Client: The target is a pentatricopeptide repeat-containing protein from Coptis chinensis, and the site is mostly helical. The binder is a nanobody, numbered sequentially along its chain.

Target: MPKKSVVSWNTMISGLAYNGQGKLGLEMFERMSVDLNDATFVGALACCAHTGMVPKGLELLFFMTEKYKIKPRLEHYGCMVDLLGRTGCVKEALELIKGMPMMPNAAIYGVQFAFACRKYMDI

Starting nanobody: QVQLVESGGGLVQPGGSLRLSCVDSRSIISSHINNWYRQAPGKERELVAALFVDGSTSYADSVKGRFTISRDNAKNTVYLQMRDLKPEDTAVYYCNLWDPARGRPLPWGQGTQVTVSS

Backbone model:
Amino acid sequence: MPKKSVVSWNTMISGLAYNGQGKLGLEMFERMSVDLNDATFVGALACCAHTGMVPKGLELLFFMTEKYKIKPRLEHYGCMVDLLGRTGCVKEALELIKGMPMMPNAAIYGVQFAFACRKYMDI
Amino acid sequence: QVQLVESGGGLVQPGGSLRLSCVDSRSIISSHINNWYRQAPGKERELVAALFVDGSTSYADSVKGRFTISRDNAKNTVYLQMRDLKPEDTAVYYCNLWDPARGRPLPWGQGTQVTVSS
């Protein structure tokens, strides 16, 4: 009987995010006792984005960087920007994009542009 | 300008106690994740304790039950109460405020040395 691998855990967490079960995905993340990797955090952050859990997403980003010493990649920032955007946290999303240590991708630029257009039209 | 000033370190015998203090001159501890790290010679800096904006806490397994993080918003100060100190706790201790809006820590201070030896 093969043991449940990090790949298996990551697949389940990501699947739960995309099937509207993001809270269950986060519960599975917290039960993981194996070594986490960057793909694990993509799944967990996607769960936060799909459920709108801003404080939890920020805590996960903190643990990822400060406890696990995993440098966020573009995918992680994308999940956080998506979370902040979906929940109307425009200032927070723009601050995060401004502070990213790498170049945003087209998806993140699209979110930034949409926020800029909204701000312009709201003035 | 230096934003964080750590103090309270020193030489202590095994089983002893110390309380570390971290003064934040910008009065932002209530809006940031308050945390303590330590760095032993030749090792990576490791997270020791975190106090989240909602008041919940997290500790490294090696210090659970012995260390307590807290804050005093009126004094703009973050504390680390350390009890039952062990030689493996010997390190430079750093406080930090992690900025949830930017997803990163603030610049580091100089830290405070804790030495546990008989």
């Amino acid at each position: 009987m093969p043991k449940k691998s990090v790949v298996s855990w990551n697949t389940m967490i990501s699947g739960l995010a995309y099937n509207g079960q993001g809270k269950l995905g986060l519960e599975m993340f917290e039960r993981m006792s194996v070594d986490l990797n960057d793909a694990t955090f993509v799944g967990a952050l996607a769960c936060c984005a799909h459920t709108g859990m801003v404080p939890k997403g920020l805590e996960l980003l903190f643990f990822m960087t400060e406890k696990y010493k995993i440098k966020p990649r573009l995918e992680h920032y994308g999940c956080m920007v998506d979370l902040l955007g979906r929940t109307g946290c425009v200032k927070e999303a723009l601050e995060l994009i401004k502070g990213m240590p790498m170049m945003p991708n087209a998806a993140i630029y699209g979110v930034q542009f949409a926020f800029a257009c909204r701000k312009y039209m709201d003035i | 300008q230096v934003q964080l000033v750590e103090s309270g370190g020193g030489l202590v015998q095994p089983g002893g106690s110390l309380r570390l203090s971290c003064v934040d001159s910008r009065s932002i501890i209530s809006s940031h994740i308050n945390n303590w790290y330590r760095q032993a010679p030749g090792k990576e800096r490791e997270l020791v304790a975190a106090l989240f904006v909602d008041g919940s806490t997290s500790y490294a397994d090696s210090v659970k039950g012995r260390f307590t993080i807290s804050r005093d918003n009126a004094k703009n100060t973050v504390y680390l109460q350390m009890r039952d100190l062990k030689p493996e706790d010997t390190a430079v201790y750093y406080c930090n405020l992690w900025d949830p809006a930017r997803g990163r820590p603030l610049p580091w201070g100089q830290g405070t040395q804790v030495t546990v030896s008989s």

Consultant: All structures and outcomes here are computed, and none is confirmed by experiment. At the start, binder Ile33, Asn35, Leu47, Ala50, Phe52 and Trp98 gather around target Phe62, while binder Tyr37 and Trp98 hydrogen-bond to target Glu66. Each trial makes swaps in the best nanobody so far, called the parent.

Client: What comes of serine in place of Asp54 and arginine in place of Pro100?

Consultant: Computed binding goes down. Asp54 sits near the like charge of target Glu59, and Pro100 grazes target Leu58. The variant cannot be placed reliably, so contacts offer no explanation.

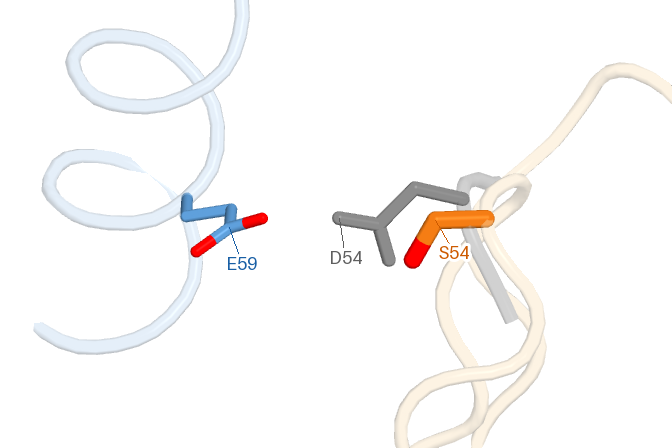
Serine in place of Asp54 near target Glu59, overlaid on the parent's pose, with the old side chain gray, the new orange and the target blue. Here and below, any dashes link polar atoms that lie close in one sampled model; the text counts only contacts that most of the models share.

Client: And leucine in place of Ile33, valine in place of Ala101 and aspartate in place of Pro105?

Consultant: Computed binding goes down sharply, and the pose is uncertain. Pro105 lies beside target Glu66, so an aspartate there may be repelled, though any of these swaps could be responsible.

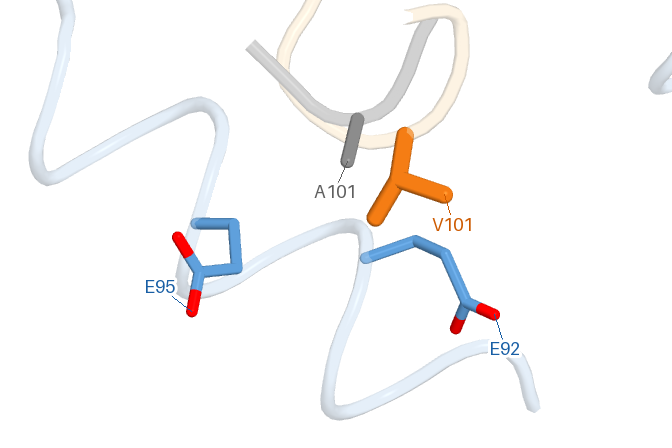
Valine in place of Ala101, overlaid on the parent's pose, with target Glu92 and Glu95.

Client: What about alanine in place of Asn35 and lysine in place of Pro105?

Consultant: Computed binding goes up, making this the parent. Ala35 still rests against target Phe62, and Lys105 forms a salt bridge with target Glu66, which proline only brushes. A less polar neighbor for the ring, the charge pair, or both may help.

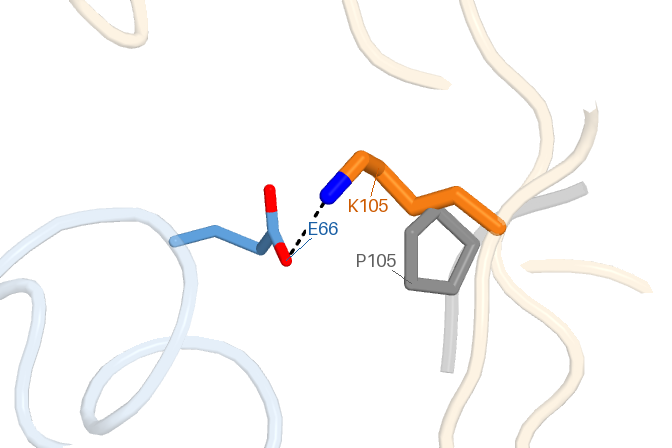
Lysine in place of Pro105, with target Glu66.

Client: Glycine in place of Asp54, isoleucine in place of Ser58 and methionine in place of Arg102?

Consultant: That sends computed binding far down. Ile58 keeps the contact with target Phe63, and Gly54 has no steady partner. Met102 lies against target Glu95 and Gly99 but loses arginine's salt bridge to Glu95. Binder Tyr37 and Leu47 also lose packing, so the cost may be shared.

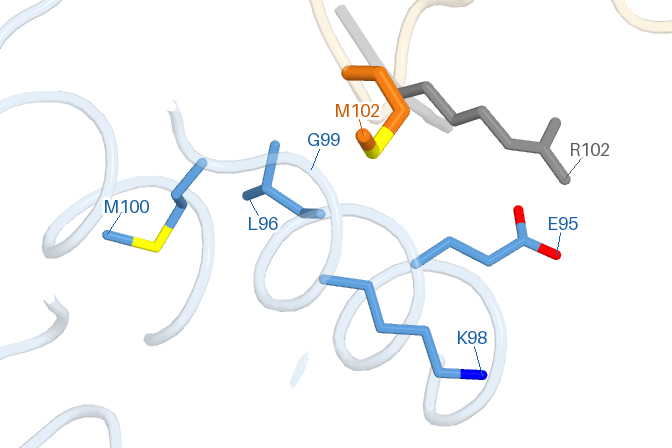
Methionine in place of Arg102, with target Glu95, Leu96 and Gly99.

Client: How does alanine in place of Gly103 fare?

Consultant: Computed binding goes up, and the swap carries forward. Glycine hardly reaches target Leu96, whereas alanine packs against target Leu61. The added methyl group probably covers some hydrophobic surface.

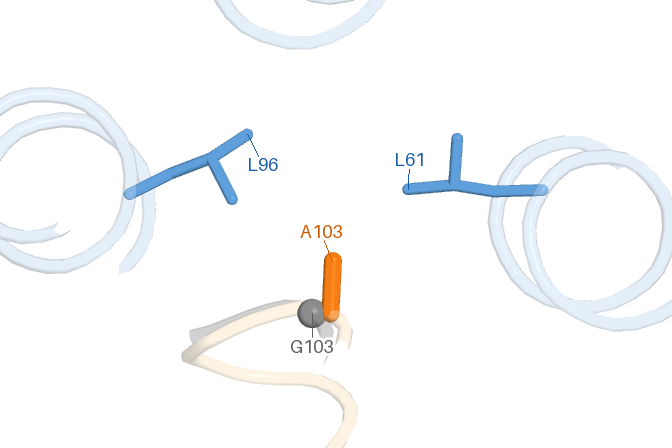
Alanine in place of Gly103, with target Leu61 and Leu96.

Client: Phenylalanine in place of Ser58?

Consultant: Computed binding holds about level, so the parent stays. The ring keeps serine's contact with target Phe63 and also reaches Lys67, to no evident benefit.

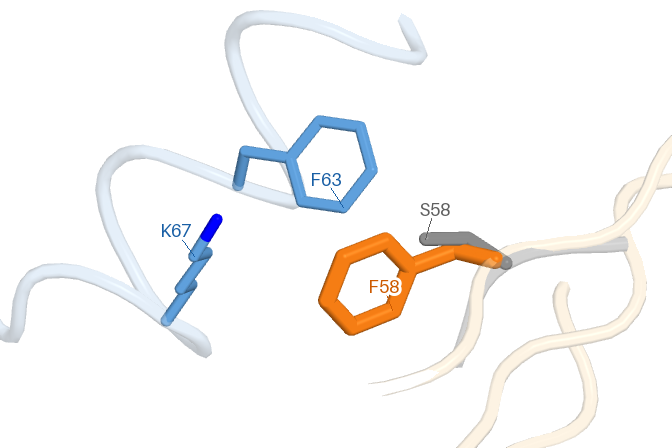
Phenylalanine in place of Ser58, with target Phe63 and Lys67.

Client: What about proline in place of Ile33, threonine in place of Asp54 and valine in place of Lys105?

Consultant: With these, computed binding goes up, giving a new parent. Thr54 packs against target Pro55 and removes a negative charge near target Glu59, while binder Ala101 gains contact with target Glu95. That may outweigh the losses: Pro33 only skims target Phe62, Val105 gives up the salt bridge, and binder Pro100 loosens from target Leu58.

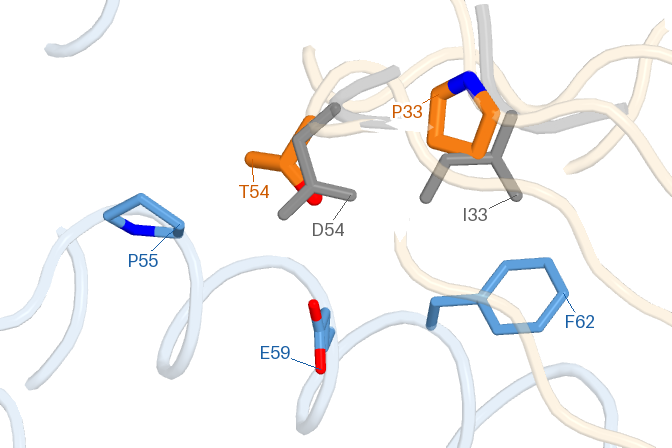
Threonine in place of Asp54 and proline in place of Ile33, with target Pro55, Glu59 and Phe62.

Client: Glutamate in place of Pro33, lysine in place of Thr54 and proline in place of Arg104?

Consultant: Computed binding goes down. The swapped positions keep much the same contacts, while binder Ala101 shifts from target Glu95 to Gly99 and binder Pro100 regains target Leu58. None of this clearly explains the drop.

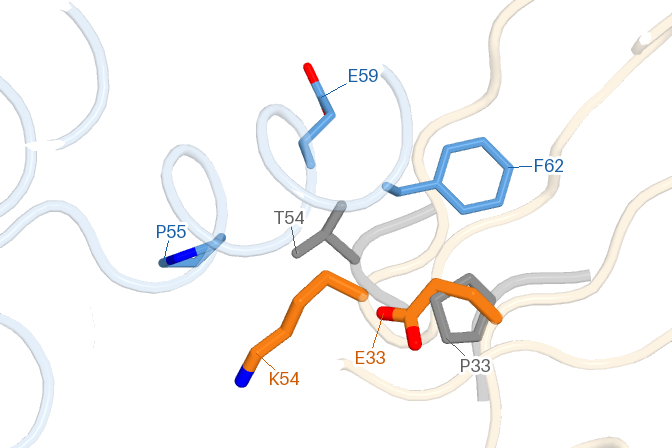
Lysine in place of Thr54 and glutamate in place of Pro33, with target Pro55, Glu59 and Phe62.

Client: And asparagine in place of Thr54, asparagine in place of Arg102 and proline in place of Ala103?

Consultant: This trial takes computed binding down. Asn54 loosens from target Pro55, Asn102 loses a faint contact with target Tyr77, and Pro103 trades target Leu61 for Thr65. The lost packing may matter more than a new hydrogen bond to target Glu59 and salt bridge to target Glu66 elsewhere.

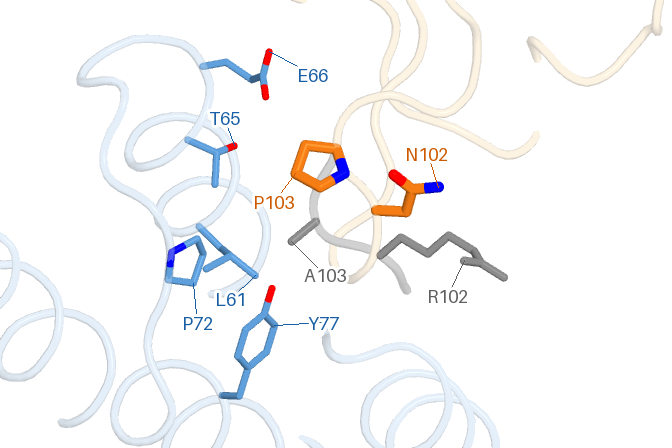
Proline in place of Ala103 and asparagine in place of Arg102, with target Leu61, Thr65 and Tyr77.

Client: Tyrosine in place of Phe52, with threonine in place of Ser56?

Consultant: Computed binding goes down a long way. Tyr52 meets target Glu59, Phe62 and Phe63 just as phenylalanine does, and Thr56 loses a marginal contact with Glu59. However, binder Ala35, Tyr37 and Leu47 each lose packing, suggesting the whole face sits differently.

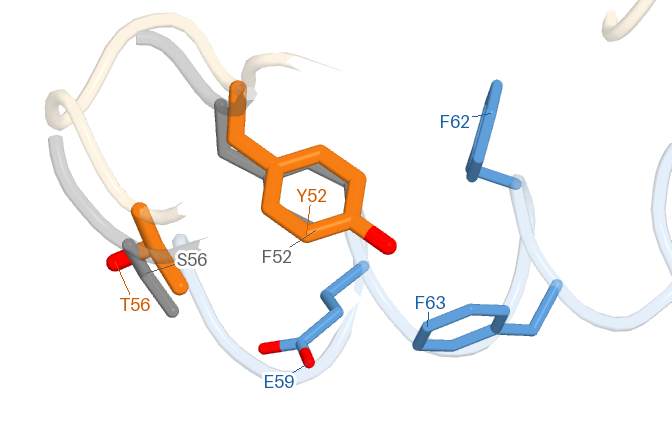
Tyrosine in place of Phe52 and threonine in place of Ser56, with target Glu59, Phe62 and Phe63.

Client: Arginine in place of Val105?

Consultant: Computed binding is essentially unchanged, and valine stays. Arginine lies more closely against target Glu66, but forms no salt bridge despite the opposite charges.

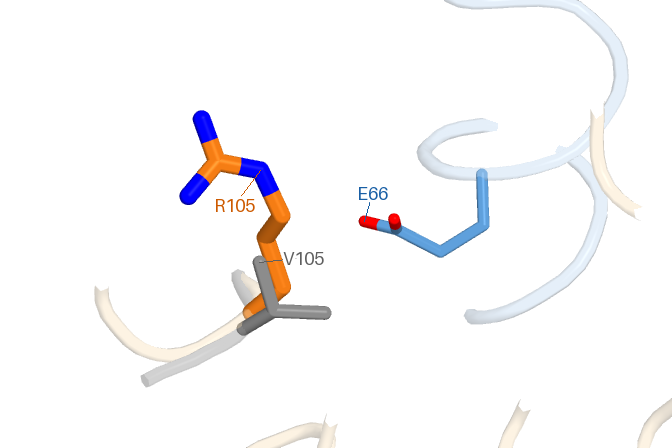
Arginine in place of Val105, with target Glu66.

Client: What does lysine in place of Phe52 do?

Consultant: It drives computed binding steeply down. Lysine gains a salt bridge to target Glu59 but leaves Phe62 and Phe63, and binder Thr54 comes off target Pro55. A charge pair apparently cannot replace packing against those rings.

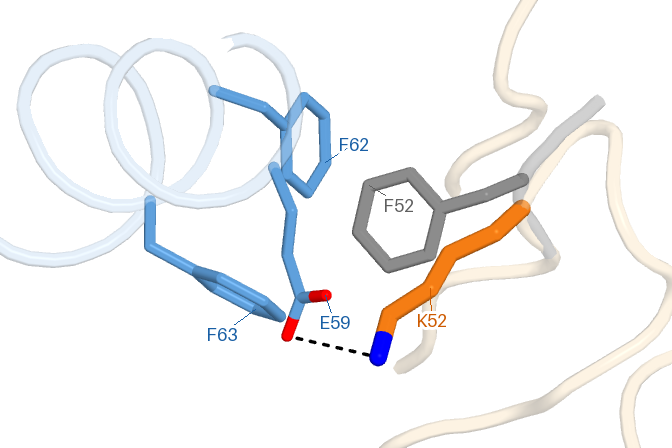
Lysine in place of Phe52, with target Glu59, Phe62 and Phe63.

Client: And isoleucine in place of Phe52?

Consultant: Computed binding goes down. Isoleucine retains target Phe62 and Phe63, and binder Pro33 closes on Phe62, but packing against target Glu59 and Pro55 is lost. Hydrophobic character seems to preserve only part of what phenylalanine provides.

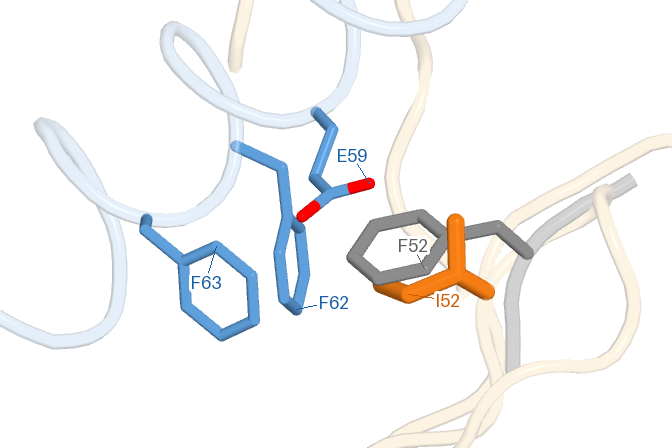
Isoleucine in place of Phe52, with target Glu59, Phe62 and Phe63.

Client: Threonine in place of Ala50, tryptophan in place of Phe52 and glutamate in place of Ser58?

Consultant: Together they bring computed binding far down. Each keeps its predecessor's partners, yet binder Thr54 leaves target Pro55 and binder Trp98 loses its hydrogen bond to target Glu66. Added bulk may displace these neighbors, and the new acid may suit this acidic helix poorly.

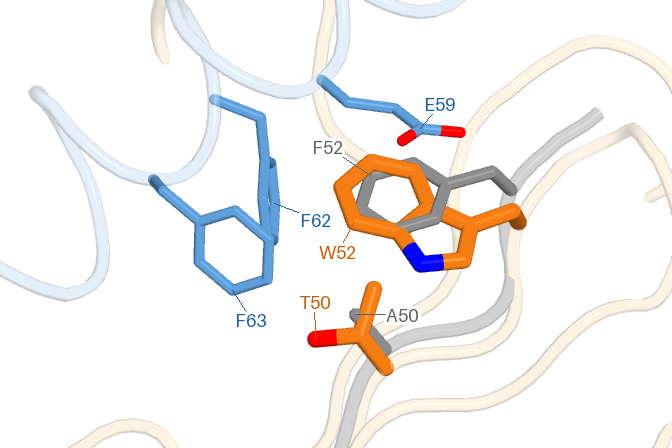
Tryptophan in place of Phe52 and threonine in place of Ala50, with target Glu59, Phe62 and Phe63.

Client: How about tryptophan in place of Ala35 and arginine in place of Trp98?

Consultant: Computed binding goes down heavily, with no trustworthy pose. In the parent, Ala35 touches target Phe62, while Trp98 covers target Leu61, Phe62 and Glu66 and hydrogen-bonds to Thr65 and Glu66. Crowding at position 35 and losing that broad ring are both plausible causes.

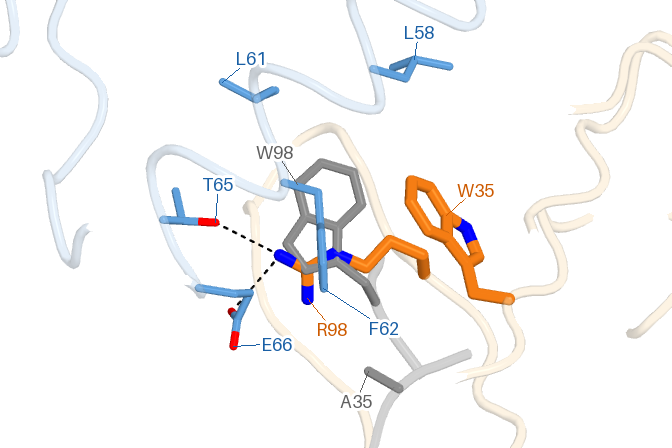
Arginine in place of Trp98 and tryptophan in place of Ala35, with target Leu61, Phe62, Thr65 and Glu66.

Client: Aspartate in place of Ala35, glutamate in place of Ala101 and valine in place of Ala103?

Consultant: Computed binding goes far down, and the new contacts are uncertain. The parent's alanines touch target Phe62, Glu95 and Leu61, respectively. The acids would therefore face a hydrophobic ring and a like charge, both probably unfavorable.

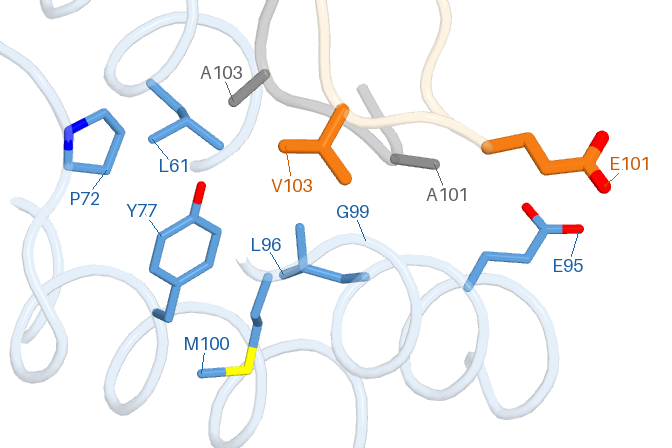
Valine in place of Ala103 and glutamate in place of Ala101, overlaid on the parent's pose, with target Leu61, Glu95 and Leu96.

Client: Threonine in place of Ala50, tyrosine in place of Phe52 and leucine in place of Ala103?

Consultant: Here computed binding goes down. Leu103 extends beyond target Leu61 to Pro72, Tyr77 and Leu96, while Thr50 and Tyr52 keep the old contacts. Binder Leu47 loses target Phe63, as in the earlier Tyr52 trial, so tyrosine is a suspect and leucine's own effect is unknown.

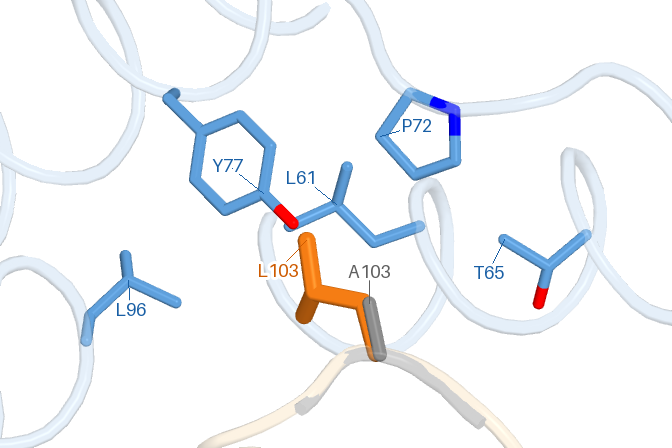
Leucine in place of Ala103, with target Leu61, Pro72, Tyr77 and Leu96.

Client: And tyrosine in place of Ala35, leucine in place of Ala101 and phenylalanine in place of Ala103?

Consultant: Computed binding goes down greatly, and no dependable pose emerges. These alanines already touch the target, so the larger side chains may not all fit.

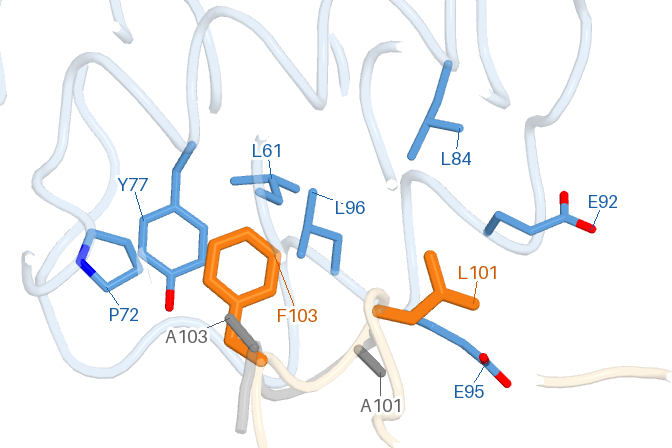
Phenylalanine in place of Ala103 and leucine in place of Ala101, with target Leu61, Tyr77, Glu95 and Leu96.

Client: Which design comes out best?

Consultant: The one carrying Pro33, Ala35, Thr54, Ala103 and Val105, whose computed binding is far above the start's and whose predicted interface is confident.

Final nanobody: QVQLVESGGGLVQPGGSLRLSCVDSRSIISSHPNAWYRQAPGKERELVAALFVTGSTSYADSVKGRFTISRDNAKNTVYLQMRDLKPEDTAVYYCNLWDPARARVLPWGQGTQVTVSS

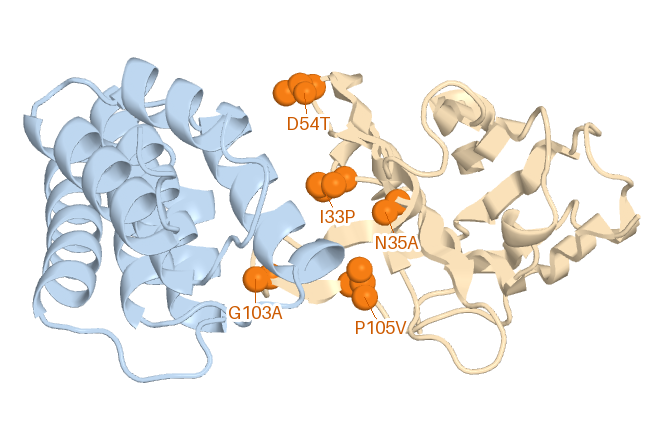
The whole final complex, with the target pale blue, the binder pale orange and side chains that differ from the start as orange spheres.

Client: What does this target want from a binder?

Consultant: The predictions favor a close hydrophobic fit around target Leu61, Phe62 and Phe63, supplied by binder Phe52, Trp98 and Leu47 with small residues at 35 and 50. Binder Tyr37 and Trp98 add hydrogen bonds to target Glu66. At the binder's edges, alanine beats glycine at 103, and neutral threonine appears to suit 54, though it is never tested alone. Phenylalanine at 58 or arginine at 105 adds little.

They argue against replacing binder Phe52, especially with lysine. Less certainly, because the swaps come in groups, they also disfavor losing Trp98 or putting bulky or acidic side chains at binder positions 35 and 101.